# Reading the interface between a nanobody and Dps

The starting design is a 114-residue nanobody that sits against a mostly helical surface of its target, the DNA protection during starvation protein (Dps).

Target sequence: METSDMTNTQTTPATAANPDVAAATAQFLTPVVLGLQALAVNGKQAHWNVRGANFIAIHELLDSVVANAQAGADQAAERIVALGLPIDARVGTVAQKTSSAVPAGFTQWDALIRNVISDMDTVIADTQAAIEGLDEFDLTSQDIAIGIKESLEKDRWFLFAHLAE

Starting nanobody: QVQLVETGGGLVQPGGSLRLSCTASGFSIITKVMTWYRQAPGKQRELVAVITSRRGTTNYTDSVRGRFTISRDNTKNMVYLQMNSLKPEDTAVYYCNVLGGDSWGQGTQVTVSS

Numbering runs sequentially along each chain, with no antibody scheme. The nanobody's framework residues Tyr37 and Leu47, together with Leu99 of CDR3, lie along the target helix bearing Asp20, Ala24 and Gln27. CDR2 covers the target's Phe28 and reaches across to an acidic patch formed by Glu132, Asp135 and Glu136. All structures and outcomes here are computed, and none is confirmed by experiment. Each step mutates the parent, meaning the best design so far.

1. Suppose someone swaps in Thr57Val, in CDR2. Is that an upgrade for binding? Yes, a predicted upgrade. Valine rests against the target's Phe28, Glu132 and Gly133 just as threonine does, but a methyl replaces the hydroxyl, which probably suits the neighbouring aromatic ring. Nearby, the binder's Arg55 gains a salt bridge to target Glu132, while its Arg54 stops packing against Glu136. This variant becomes the parent.

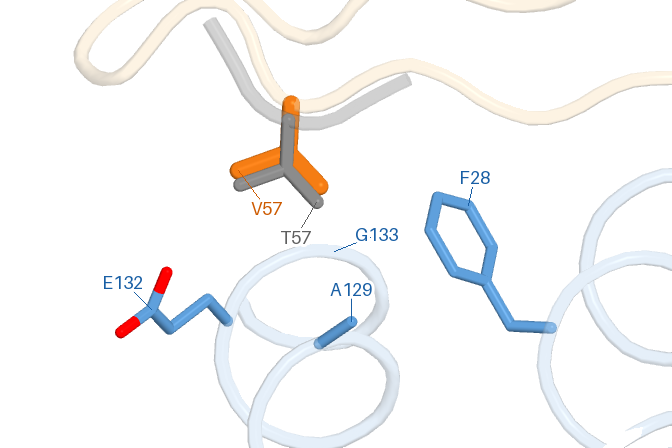
Thr57Val, with the old side chain gray, the new one orange, and target Phe28, Ala129, Glu132 and Gly133 blue. Here and below, any dashes link polar atoms that lie close in one sampled model; the text follows the consensus of the predictions, so the two can differ.

2. If Val33Leu, Asn59Tyr and Leu99Phe, one in each CDR, are the only differences from the parent, does binding remain the same? No, it is predicted to decrease. Leu33 reaches target Phe137, but Tyr59 gives up target Phe28 and the hydrogen bond to Gln27's backbone, and Phe99 loses target Ala24. The nanobody shifts, breaking its Leu47 backbone bond to Gln27. The larger side chains may together unseat it, and the parent stays.

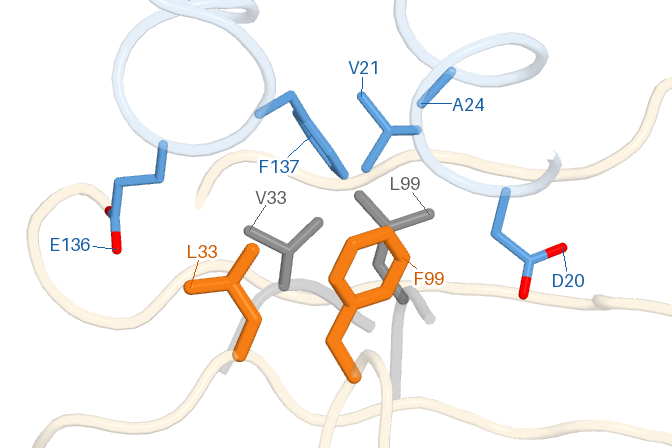
Leu99Phe and Val33Leu beside target Asp20, Val21, Ala24, Glu136 and Phe137.

3. Do Val50Leu and Ser53Leu in CDR2, with Gly101Ser in CDR3, leave binding unchanged? No, predicted binding goes down sharply. Leu50 adds contact with target Ala24, and Ser101 grazes target Asp20. Leu53 keeps the backbone hydrogen bond to target Glu136 but cannot make serine's side-chain bond, and the binder's Val33 also loses that glutamate. Replacing a hydroxyl with hydrocarbon beside a carboxylate is a plausible cost, though it is not tested alone.

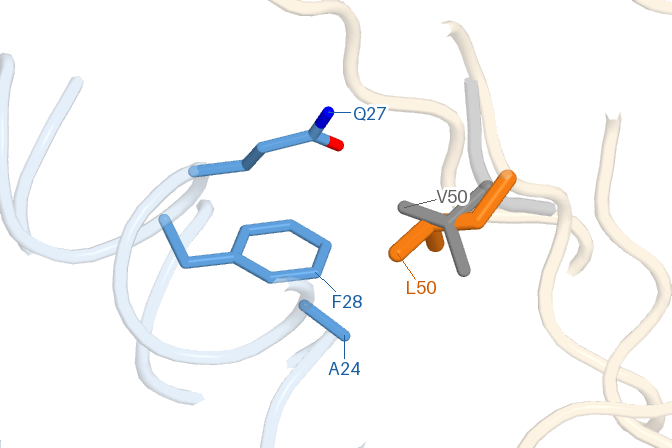
Val50Leu beside target Ala24, Gln27 and Phe28.

4. Is the variant with Val57Leu, Thr58Met and Asp102Gln a stronger binder? No, it is predicted to be weaker. Leu57 still meets the target's Phe28 and Glu132 but loses Gly133, hinting that the shorter valine fits this spot better. Its neighbour Met58 lacks threonine's faint contact with Phe28, and position 102 in CDR3 has no lasting contact before or after.

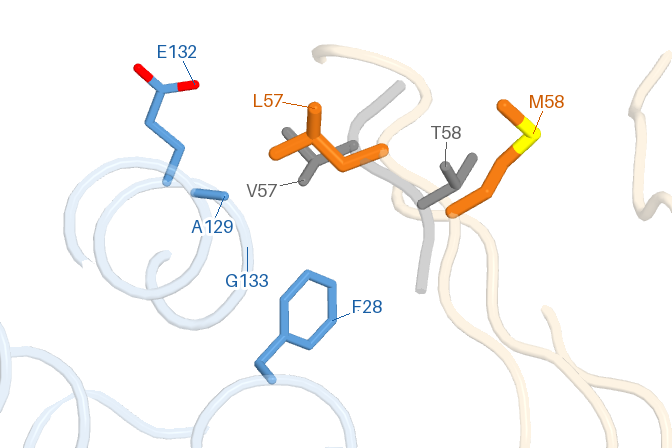
Val57Leu and Thr58Met near target Phe28, Ala129, Glu132 and Gly133.

5. What verdict would you give Thr52Phe, Arg54His and Asn59Phe, all in CDR2? Very unfavourable; predicted binding falls a long way. In the parent, Thr52 lies against target Gly133, Arg54 pairs with target Asp135, and Asn59 bonds to the backbone of target Gln27. The variant cannot be placed reliably, so its contacts are unknown. The new rings may be too bulky for a loop lying so close to the target.

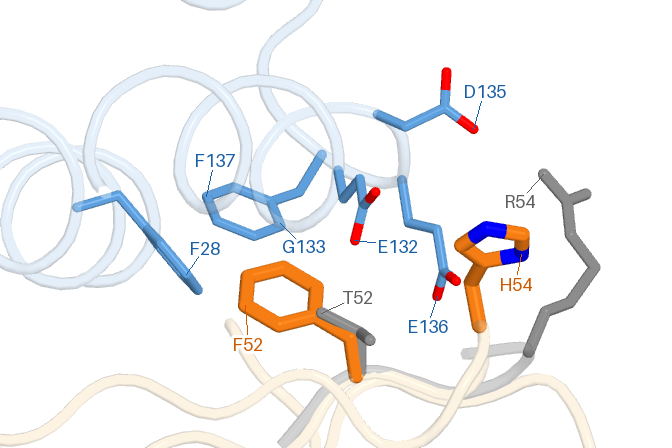
Thr52Phe and Arg54His laid onto the parent's pose, near target Phe28, Gly133, Asp135 and Glu136.

6. Does Arg54Tyr tighten or loosen the modelled complex? It loosens it greatly. The backbone hydrogen bond to target Glu136 survives, but the salt bridge to Asp135 disappears. Here a single mutation is responsible, and a reasonable inference is that the acidic patch prefers a flexible, positively charged neighbour to a neutral aromatic ring.

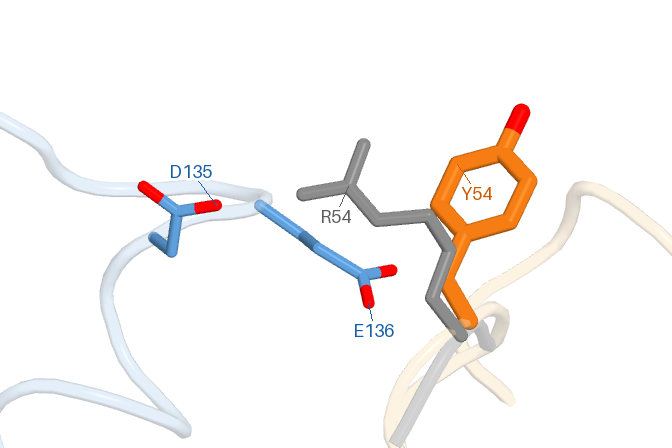
Arg54Tyr beside target Asp135 and Glu136.

7. Suppose someone swaps in Val57Thr, Leu99Asn and Gly101Tyr. Is that an upgrade? No, a large predicted downgrade, with no trustworthy structure to inspect. Val57Thr undoes the first step, and Tyr101 adds bulk where glycine makes no stable contact. Asn99 puts a polar amide where leucine nestles among the target's Asp20, Val21, Ala24 and Phe137, probably a poor match for that largely nonpolar spot. Their separate costs are unknown.

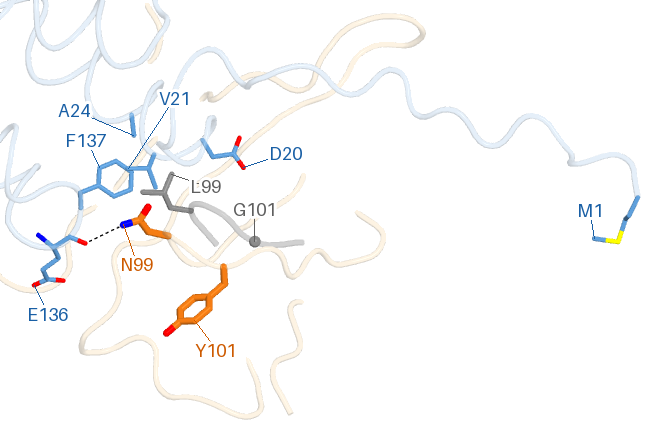
Leu99Asn and Gly101Tyr with target Asp20, Val21, Ala24, Glu136 and Phe137.

8. If Leu99Phe is the only difference from the parent, does binding remain the same? No, it is predicted to decrease steeply. Leucine fits against the target's Val21, Ala24 and Phe137, whereas with phenylalanine the nanobody has no well-defined placement. Both side chains are hydrophobic, so shape seems to matter: a broad, flat ring may not settle where a branched chain does.

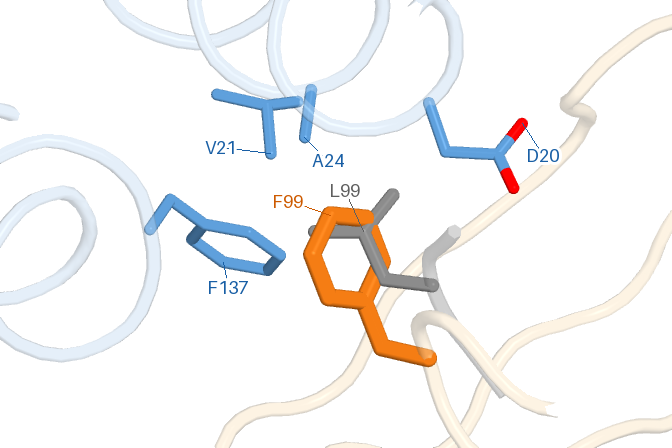
Leu99Phe among target Asp20, Val21, Ala24 and Phe137.

9. Do Val57His, Gly100Phe and Asp102Phe leave binding unchanged? No, computed binding drops heavily. Histidine brings a polar ring to valine's place beside target Phe28 and Gly133. In the parent's CDR3, Gly100 only brushes target Asn18 and Asp20, and Asp102 has no regular partner. Crowding or lost glycine flexibility could contribute, but the variant's position is too uncertain for contacts to explain the result.

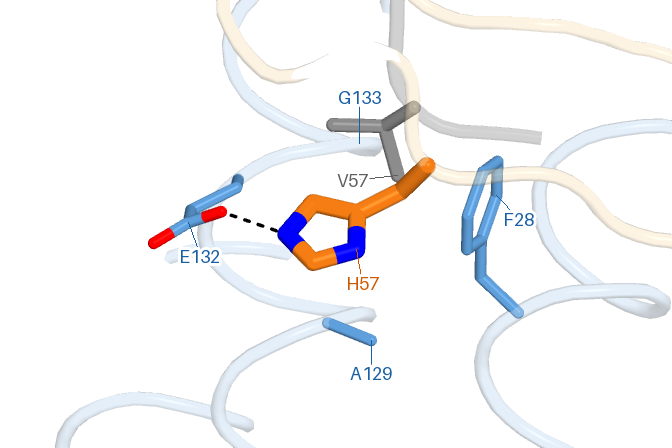
Val57His beside target Phe28, Ala129, Glu132 and Gly133.

10. Is the Asn59Leu variant a stronger binder? No, it is expected to bind about as well. Leucine keeps the packing against target Gln27 and Phe28 without asparagine's hydrogen bond. The binder's Tyr37 and Leu47 also lose hydrogen bonds, while its Arg54 regains packing against target Glu136. The bond from position 59 appears dispensable, perhaps because nonpolar contact compensates. The parent keeps Asn59.

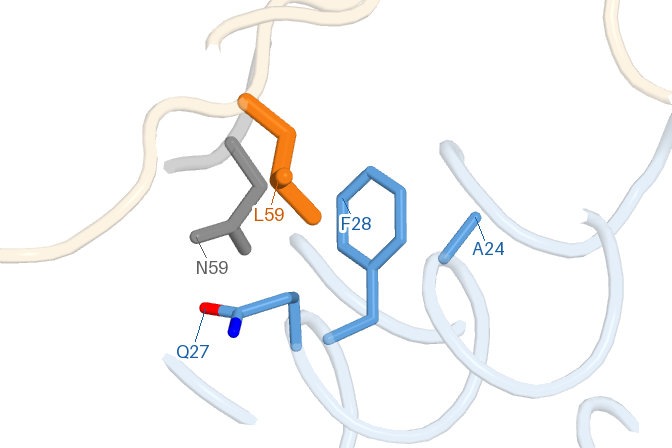
Asn59Leu beside target Ala24, Gln27 and Phe28.

11. What verdict would you give Val50Gly, Leu99Phe and Gly101Asn? Unfavourable; predicted binding goes down. Gly50 has no side chain to lay against target Phe28, Phe99 again misses target Ala24, and Asn101 finds no consistent partner. The binder's Asn59 and Arg65 form new hydrogen bonds with target Gln27. The loss is milder than with Leu99Phe alone, so the accompanying mutations may help accommodate the ring.

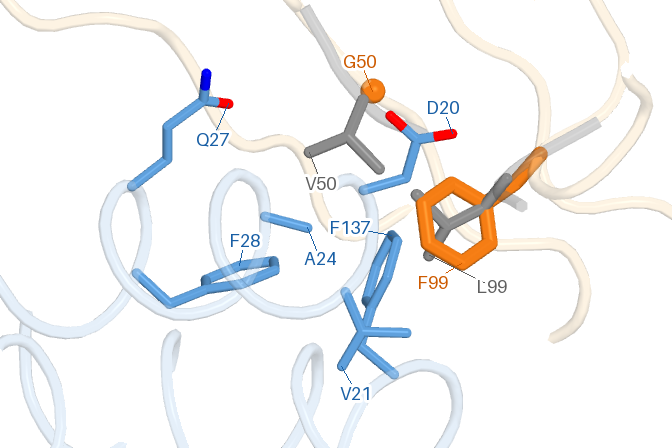
Leu99Phe and Val50Gly with target Asp20, Val21, Ala24, Gln27, Phe28 and Phe137.

12. Do Arg54Gln, Leu99Asp and Gly100Asp tighten or loosen the modelled complex? They loosen it severely, leaving no dependable arrangement from which to read contacts. Chemistry suggests why. Gln54 removes a positive charge beside target Asp135, while the aspartates sacrifice leucine's nonpolar packing and bring negative charges toward target Asp20, which should repel them.

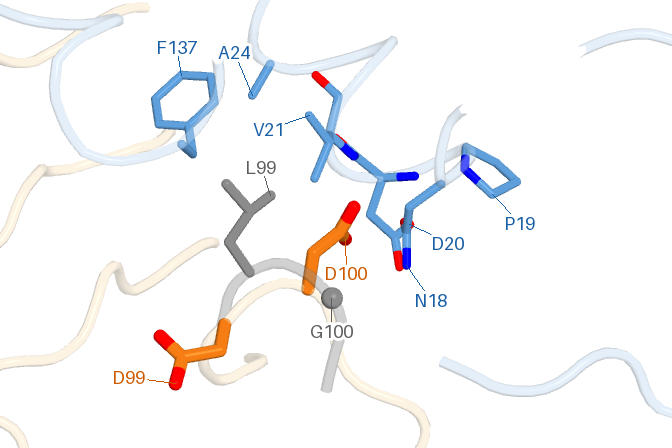
Leu99Asp and Gly100Asp laid onto the parent's pose, near target Asn18, Asp20, Val21, Ala24 and Phe137.

13. Suppose someone swaps in Arg54Lys, Asn59Gln and Asp102Ser. Is that an upgrade? Yes, predicted binding improves. Lys54 loses the salt bridge to target Asp135 but stays positive, keeps the backbone bond to Glu136 and now packs against it. Gln59 lies against target Gln27 and Phe28 without the old hydrogen bond, and Leu99 slips away from target Val21. Ser102 makes no stable contact, though shedding a negative charge may help against an acidic site. The contacts do not clearly explain the gain, and the credit belongs to the group. All three mutations pass into the new parent.

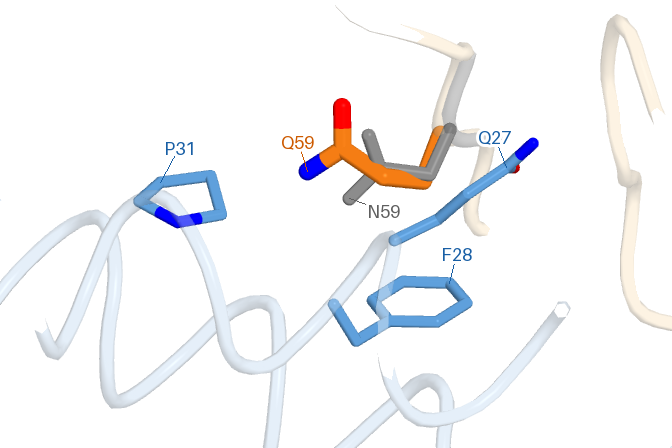
Asn59Gln beside target Gln27, Phe28 and Pro31.

14. If Ile29Met, Gln59Asn and Ser102Asp are the only differences from the parent, does binding remain the same? No, it is predicted to decrease. Asn59 recovers its hydrogen bond to the backbone of target Gln27, so an extra bond is no guarantee of improvement. Neither position 29 in CDR1 nor position 102 engages the target steadily. This suggests that Gln59, Ser102 or both are useful, although Met29 could be acting indirectly.

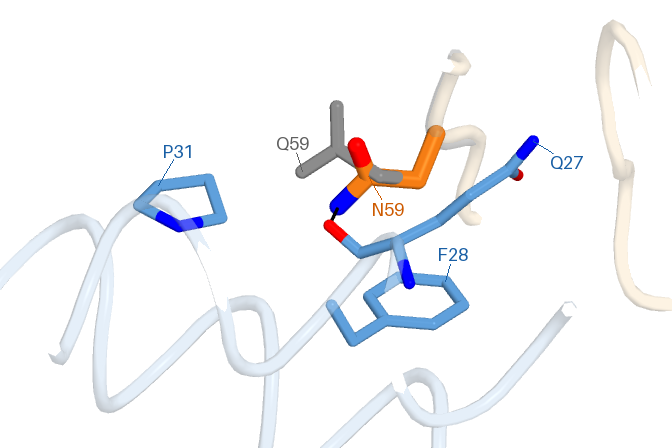
Gln59Asn beside target Gln27, Phe28 and Pro31.

15. Do Val33Ser, Ser53Lys and Arg55Lys leave binding unchanged? No, predicted binding goes down. Ser33 only skims target Glu136, where valine packs, and Lys53 keeps just the backbone bond to that glutamate. Lys55 loses arginine's salt bridge to target Glu132. New hydrogen bonds from the binder's Val48 and Thr52 apparently fail to compensate. Extra positive charge seems insufficient when specific contacts are given up, and the parent stands.

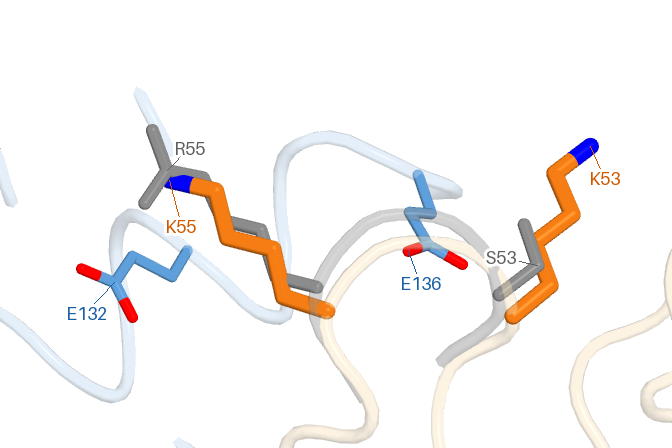
Arg55Lys and Ser53Lys beside target Glu132 and Glu136.

The best design overall comes from step 13 and carries Arg54Lys, Thr57Val, Asn59Gln and Asp102Ser. It is predicted to bind far better than the starting nanobody, and its interface is modelled with confidence.

Final nanobody: QVQLVETGGGLVQPGGSLRLSCTASGFSIITKVMTWYRQAPGKQRELVAVITSKRGVTQYTDSVRGRFTISRDNTKNMVYLQMNSLKPEDTAVYYCNVLGGSSWGQGTQVTVSS

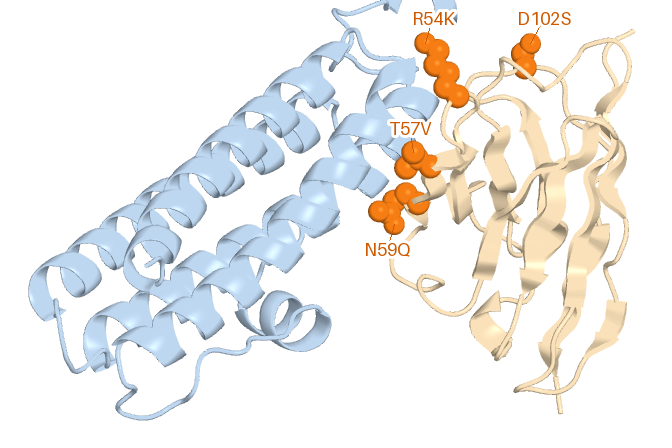
The whole final complex, with the target pale blue, the binder pale orange, and side chains that differ from the start as orange spheres.

What, then, does this target want from a binder? The predictions favour modestly sized aliphatic side chains on its nonpolar spots: Val50 and Val57 around target Phe28, and Leu99 against target Ala24 and Phe137. Single mutations support the choices at 57 and 99. Alongside them, the binder's Tyr37 and Leu47 hold target Asp20 and Gln27. Position 59 tolerates either an amide or leucine packed against target Gln27 and Phe28, with glutamine in the best design.

At the acidic patch, the predictions favour a flexible positive residue at binder position 54, Arg55 paired with target Glu132, and Val33 and a hydrogen-bonding Ser53 at target Glu136. They disfavour tyrosine at 54 and phenylalanine at 99. On the less direct evidence of combined mutations, they also discourage added bulk at 50, 52, 53 and 57, polar residues at 99, and negative charge in CDR3 near the target's Asp20.